# Minibinder mutations against holo-[acyl-carrier-protein] synthase

The target was holo-[acyl-carrier-protein] synthase from Campylobacter fetus subsp. fetus.

Target sequence: MIGIDIVKIDRVTSAKSKFKSKFIYKFLLSSEVALVKNDASLAGIWAAKEAASKALGCGIGAELSFLDIEIYKDKKGAPKLKFNENIVKKFNIKNTSLSITHDGGFAIAAVIVEN

Starting binder sequence: NRRRLKRRALRTAAEFLRQARREVRELKRAGDAQGIVEVLMRFMALVLREISDMNEEDFEEMFNYFARRLVAAINEILAQ

Folding the sequences together gives this model.
């Protein structure tokens, strides 16, 4: 199952300026705050969570919230994605693969979920 | 003109998609899901460059169109 998403970095800049902490806690876990170095990294996390929701085929909503998805870095600094346990059981998730890149003022993410 | 930009993007993306399909088939045989993700990212980055001069509305339309076409193509390969 595959999802791709794109987020304009300026959209993140505008939302962060307008909504401050409300914006941040809408889609970030506390564990993810340290990953945010700038608006580009924040846009990358947003795109990754949107792509993950598309890979599951449900989008963000009643079945899956932003807070059910954790972005983290492995020992080599590579971005990784995991779902909380009830989502893993519900969708029979065996493995996840994630890539995030930034190009031309955008963050792009792709996610594969293996079942 | 907008029609010419869209037509050129469609033609170029079709070539990129054929190449991506060949790479994904090889990576699937190798069991390399992270490699498949990297092919997806390379394809979408190339698409981004092709549509970068479009207005915002056309850019979003074309990006989403190519993303959907790529996902459909790769899901077809993974189902084989």
């Amino acid at each position: 199952m595959i999802g791709i998403d794109i987020v304009k970095i300026d959209r993140v800049t505008s939302a962060k300026s307008k909504f401050k902490s409300k914006f941040i806690y809408k889609f970030l876990l506390s564990s993810e705050v340290a990953l945010v170095k700038n608006d580009a990294s924040l846009a990358g996390i947003w795109a990754a969570k949107e792509a993950a929701s598309k890979a599951l085929g449900c989008g963000i909503g009643a079945e899956l919230s932003f807070l059910d998805i954790e972005i983290y870095k492995d020992k080599k600094g590579a971005p990784k994605l995991k779902f909380n346990e009830n989502i893993v059981k519900k969708f029979n998730i065996k493995n996840t693969s994630l890539s995030i890149t930034h190009d031309g003022g955008f963050a792009i993410a792709a996610v594969i979920v293996e079942n | 003109n907008r029609r010419r930009l869209k037509r050129r993007a469609l033609r170029t993306a079709a070539e990129f998609l054929r190449q991506a399909r060949r790479e994904v088939r090889e990576l699937k045989r190798a069991g390399d899901a992270q490699g498949i993700v990297e092919v997806l990212m390379r394809f979408m980055a190339l698409v981004l460059r092709e549509i970068s001069d479009m207005n915002e509305e056309d850019f979003e339309e074309m990006f989403n169109y190519f993303a959907r076409r790529l996902v459909a193509a790769i899901n077809e390969i993974l189902a084989q």

Every structure and every effect on binding described here was computed, not measured.

## Helices 2 and 3 against the target's strands

With Q34N in place, predicted binding fell sharply. Q34, on binder helix 2, had hydrogen-bonded to the backbone of target L98. Asparagine carries the same amide on a side chain one carbon shorter, and it bonded to target S97 instead. Glutamine's reach to the strand backbone probably mattered, and the starting design remained the running best.

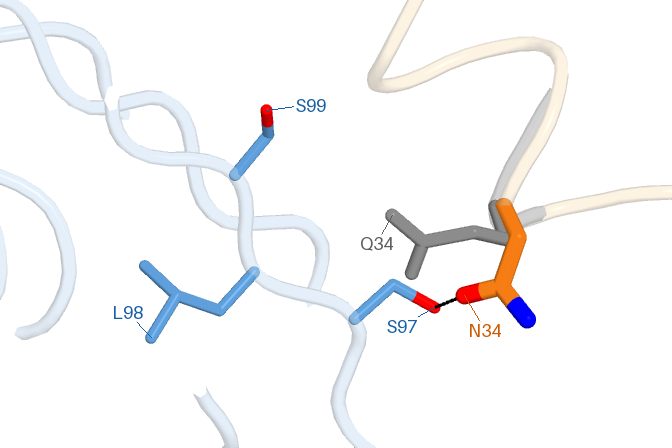
Q34N near target S97, L98 and S99, with the old side chain in gray, the new one in orange and target residues in blue. Throughout, dashed lines are the polar contacts of just the one model drawn; the text counts only contacts that most of the models share.

On a quick pass, L70V seemed to help predicted binding. This helix 3 position only grazed target I4 with either side chain, so its own contacts did not explain the gain. Over on helix 2, V37 traded target L98 for V111, and L40 traded target I112 for I4, which may mean that the smaller residue let the helices settle differently. L70V was carried forward.

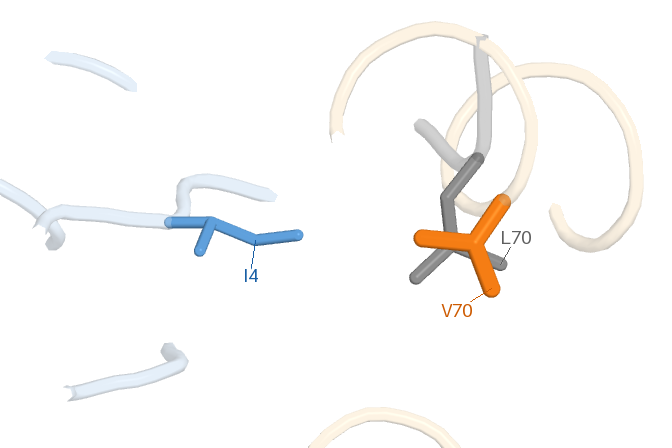
L70V beside target I4.

Against the target, M41T made for a better binder in the prediction. On helix 2, methionine had lain across target S99, T101, I108, A109 and A110. Threonine gave up T101, kept the rest and added a hydrogen bond to S99, while binder E38 lost its own bond to that serine. With both a hydroxyl and a methyl group, threonine plausibly suited a patch where serine adjoins nonpolar residues. The running best became L70V+M41T.

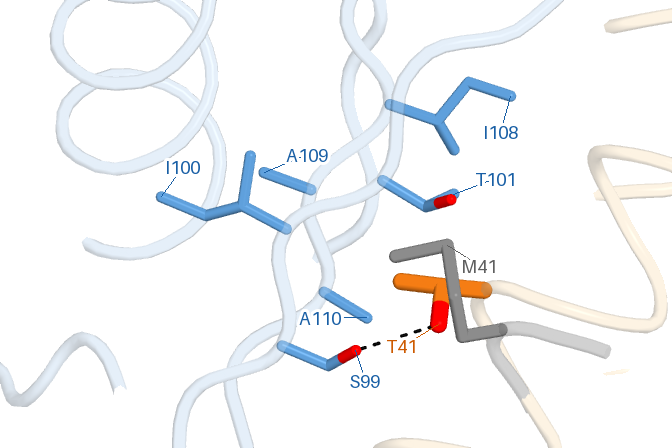
M41T among target S99, I100, T101, I108, A109 and A110.

## Around target D103 and I2, and out to helix 1

Under R49Y, computed affinity went down steeply. R49 on helix 2 had formed a salt bridge with target D103, whereas the uncharged tyrosine found no lasting partner on the target. Binder L40 also shifted from target I112 toward I2 and I4, but the broken charge pair was the likelier cause. R49 stayed.

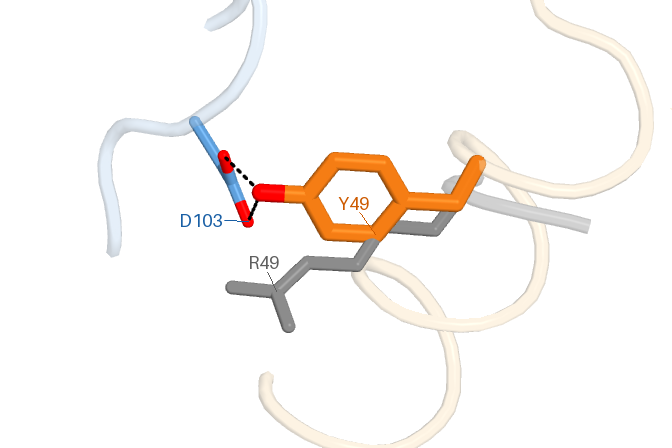
R49Y beside target D103.

I'd call N75L neutral for predicted binding. The helix 3 asparagine had only brushed target I2, and leucine rested properly against it. Pairing nonpolar side chains is often useful, but this added contact brought no evident benefit, and the mutation was not kept.

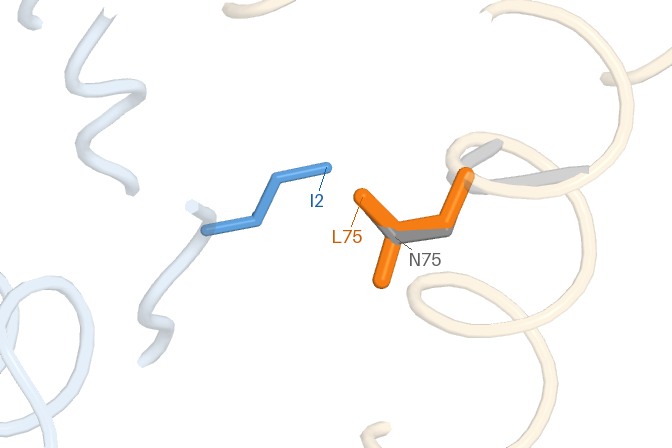
N75L beside target I2.

In the model, T12V rendered the binder no more or less sticky toward the target. Position 12 sat on helix 1, and neither residue made a sustained target contact. Swapping a hydroxyl for a methyl there apparently left the interface alone, so the running best kept T12.

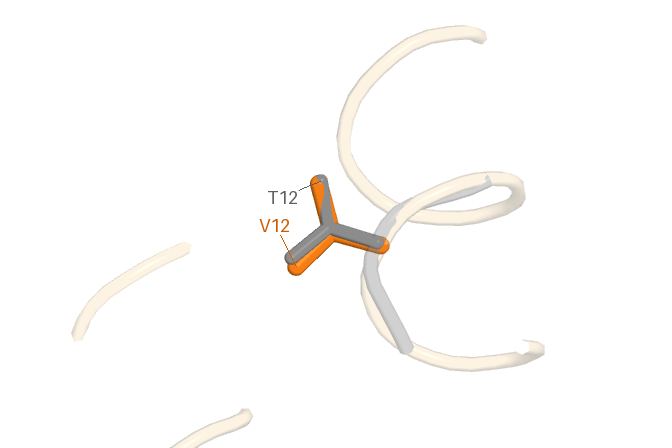
T12V, with no target residue close enough to be drawn.

## The target-facing side of helix 2

With V37Q in place, modelled binding dropped a long way. Binder V37 had nestled among target S97, L98, S99, A110, V111 and I112. Glutamine retained all but V111 and even hydrogen-bonded to both the backbone and side chain of S97. Those bonds presumably could not repay the cost of fitting a longer, polar group into a partly nonpolar site. V37 was retained.

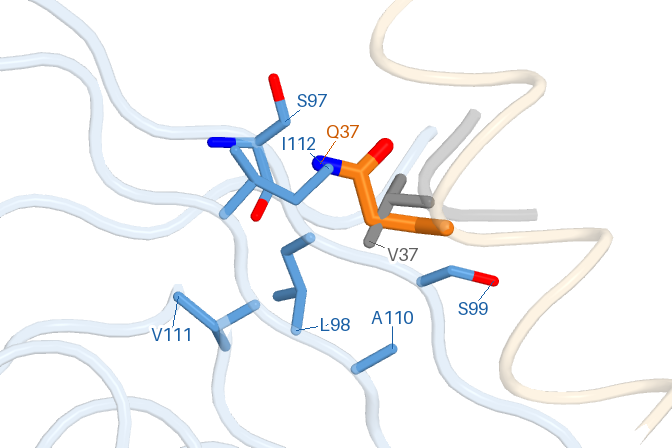
V37Q among target S97, L98, S99, A110, V111 and I112.

At a glance, A45L seemed binding-neutral in the prediction. Alanine and leucine both leaned against target D103, while the contact with target I108 passed from binder T41 to M44. A larger hydrocarbon probably had little to offer an aspartate, and the mutant was set aside.

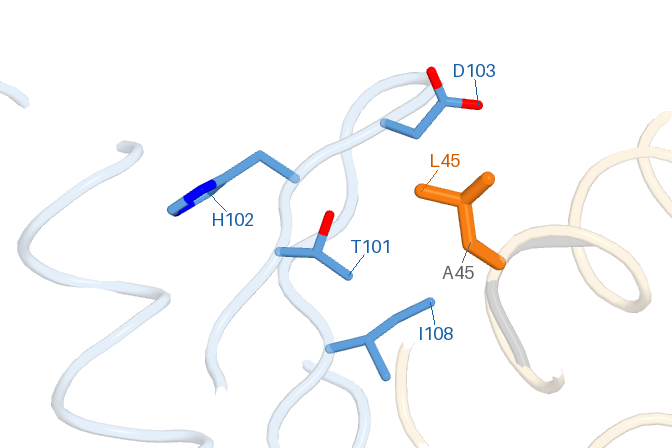
A45L near target T101, H102, D103 and I108.

## Helix 3 along the target's N-terminal strand

V71F made for a worse predicted binder against the target. Binder V71 had touched both target I2 and I4, but phenylalanine kept only I2. Among several shifts on helix 2, M44 also lost target I4 and L40 moved from target I112 to I2. The ring may have been too bulky to let the helices sit closely over these isoleucines, so I read this as a problem of size. V71 stayed.

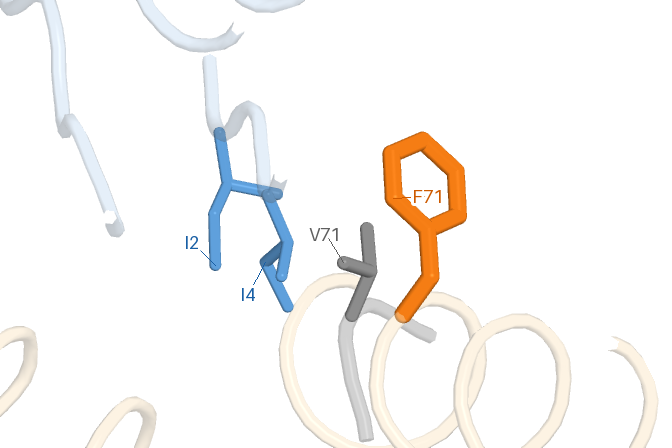
V71F beside target I2 and I4.

Under F63K, predicted affinity went up. Lysine lay against target I6, as phenylalanine had, and formed no salt bridge with the target. Elsewhere, binder T41, R49 and L78 picked up packing against target T101, D103 and I2, respectively, while L40 lost target I112. Lysine's hydrocarbon stem can cover an isoleucine, and its flexibility may have let the binder seat better. The running best became L70V+M41T+F63K.

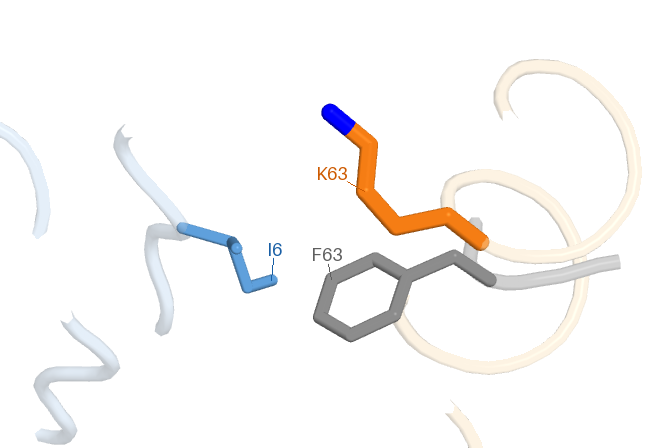
F63K beside target I6.

## Helix 2 from target D103 to S97

I'd call A45K a wash for computed binding. Lysine near target D103 might look like a ready-made salt bridge, but none formed: it simply touched the aspartate, as alanine had. Binder T41 also lost target T101. Taken with A45L, this suggested a tolerant position that rewarded neither bulk nor positive charge, and A45 remained.

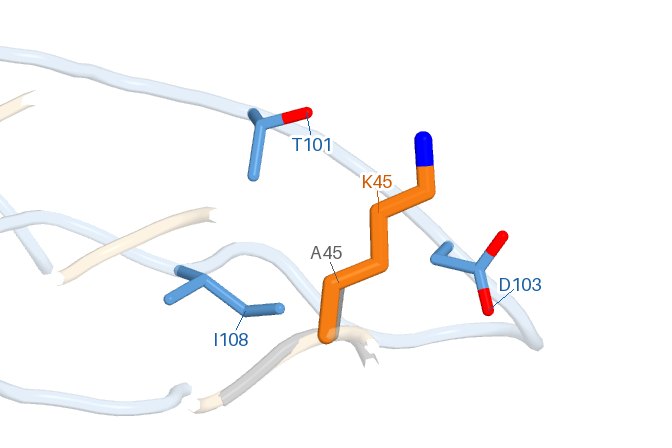
A45K near target T101, D103 and I108.

T41L left the modelled binder less sticky toward the target. Leucine covered everything threonine had and reached target I100 too, but it could not hydrogen-bond to target S99. Binder V37 also lost target L98, and R49 lay less closely against target D103. Since threonine had now outdone both methionine and leucine, its small size, its hydroxyl or both seemed to count for more than broad nonpolar coverage. T41 was kept.

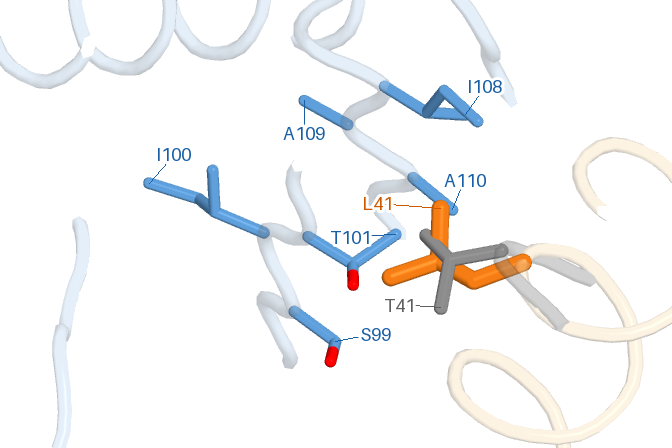
T41L among target S99, I100, T101, I108, A109 and A110.

With V37K in place, predicted binding fell heavily. Like glutamine, lysine hydrogen-bonded to target S97 and lost V111. It also unsettled its binder neighbours: Q34 switched from the target L98 backbone to S99, and T41 lost both its bond and its packing with that serine. A long polar side chain again appeared to fit this site badly, and the running best was unchanged.

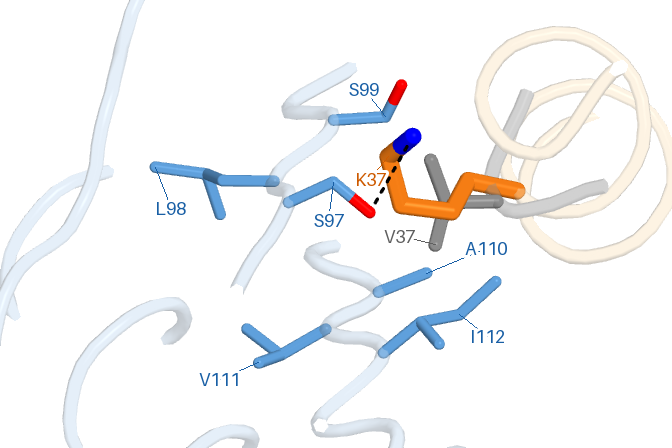
V37K among target S97, L98, S99, A110, V111 and I112.

## The patches around target I112 and I2

On a quick read, A33E seemed neutral for predicted binding. Alanine, early in helix 2, had only skimmed target S97, I112 and E114. Glutamate sat closer to S97 and I112 and hydrogen-bonded to target N95 and S97, but it also brought a negative charge near E114. That repulsion may have cancelled the new bonds, although contacts shifted elsewhere too. The mutation was not carried forward.

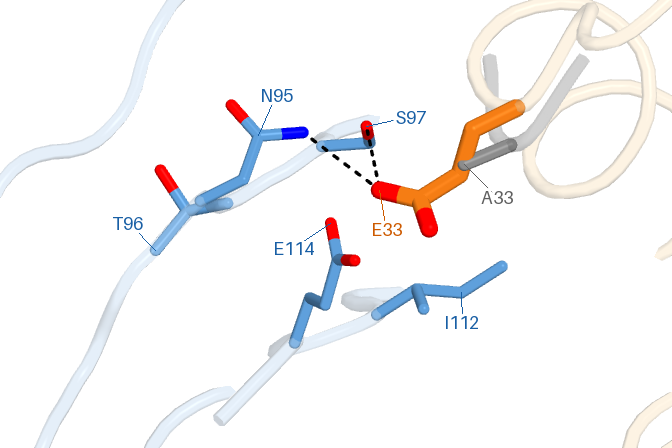
A33E near target N95, T96, S97, I112 and E114.

Against the target, I36V made for an essentially unchanged binder in the calculation. Valine preserved the contact between this helix 2 position and target I112, and binder L40 gained target I4. Either branched nonpolar residue seemed adequate, and I36 stayed.

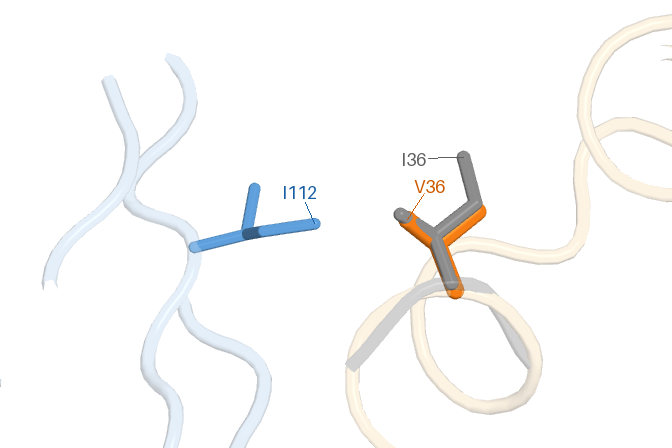
I36V beside target I112.

Under V71A, expected affinity held steady. Alanine on helix 3 let go of target I2 and only just reached I4. Meanwhile, binder L40 came against I2 and binder N75 hydrogen-bonded to its backbone, perhaps making up the loss. Set beside V71F, this suggested that the position tolerated shrinking better than growing. The running best kept valine.

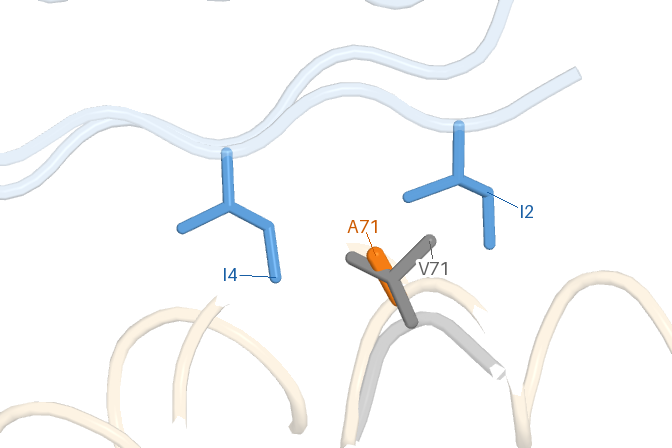
V71A beside target I2 and I4.

I'd call V37A neutral for modelled binding. Of the broad target patch that valine had covered from helix 2, alanine touched only I112, while binder L40 gained target I4. Because shedding so much contact cost so little, the large losses with glutamine and lysine more likely came from added length or polarity than from the missing valine. The mutant did not replace the running best.

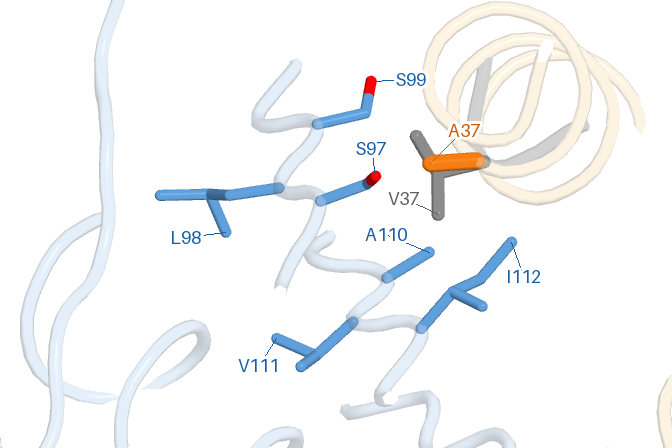
V37A among target S97, L98, S99, A110, V111 and I112.

## The whole interface

The best design overall was L70V+M41T+F63K. It was predicted to bind far better than the starting design, and its interface was modelled with confidence.

Final binder sequence: NRRRLKRRALRTAAEFLRQARREVRELKRAGDAQGIVEVLTRFMALVLREISDMNEEDFEEMKNYFARRVVAAINEILAQ

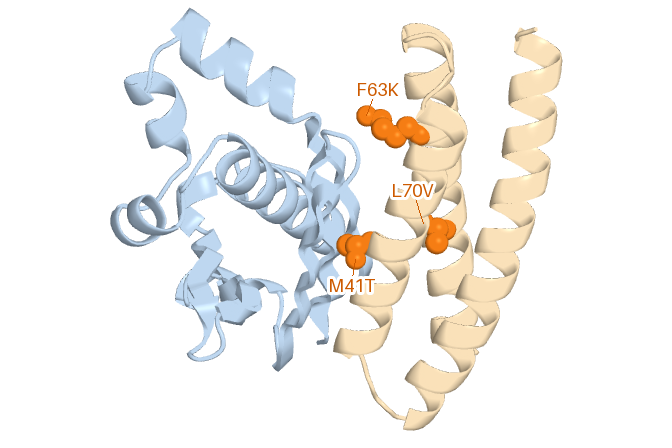
The whole final complex, with the target in pale blue, the binder in pale orange and the side chains changed by L70V+M41T+F63K as orange spheres.

## What this target wants from a binder

The predictions favored helices 2 and 3 lying across the target's largely nonpolar strands, with well-placed polar contacts from helix 2. These came from glutamine at binder position 34, reaching the target L98 backbone; threonine at 41, bonding to target S99; and arginine at 49, pairing with target D103. Position 37 did best small and nonpolar, as valine or alanine, and either isoleucine or valine served at 36. Binder L40, M44, L48, F59, I74 and L78 supplied further nonpolar contact, though none was varied.

On helix 3, the predictions favored lysine over phenylalanine at 63, valine over leucine at 70, and valine or alanine at 71. They argued against long polar residues at 37, a shorter amide at 34, larger nonpolar residues at 41, tyrosine in place of the charge at 49, and phenylalanine at 71. The larger side chains tried at 33, 45 and 75 brought no predicted gain, even where they added contacts.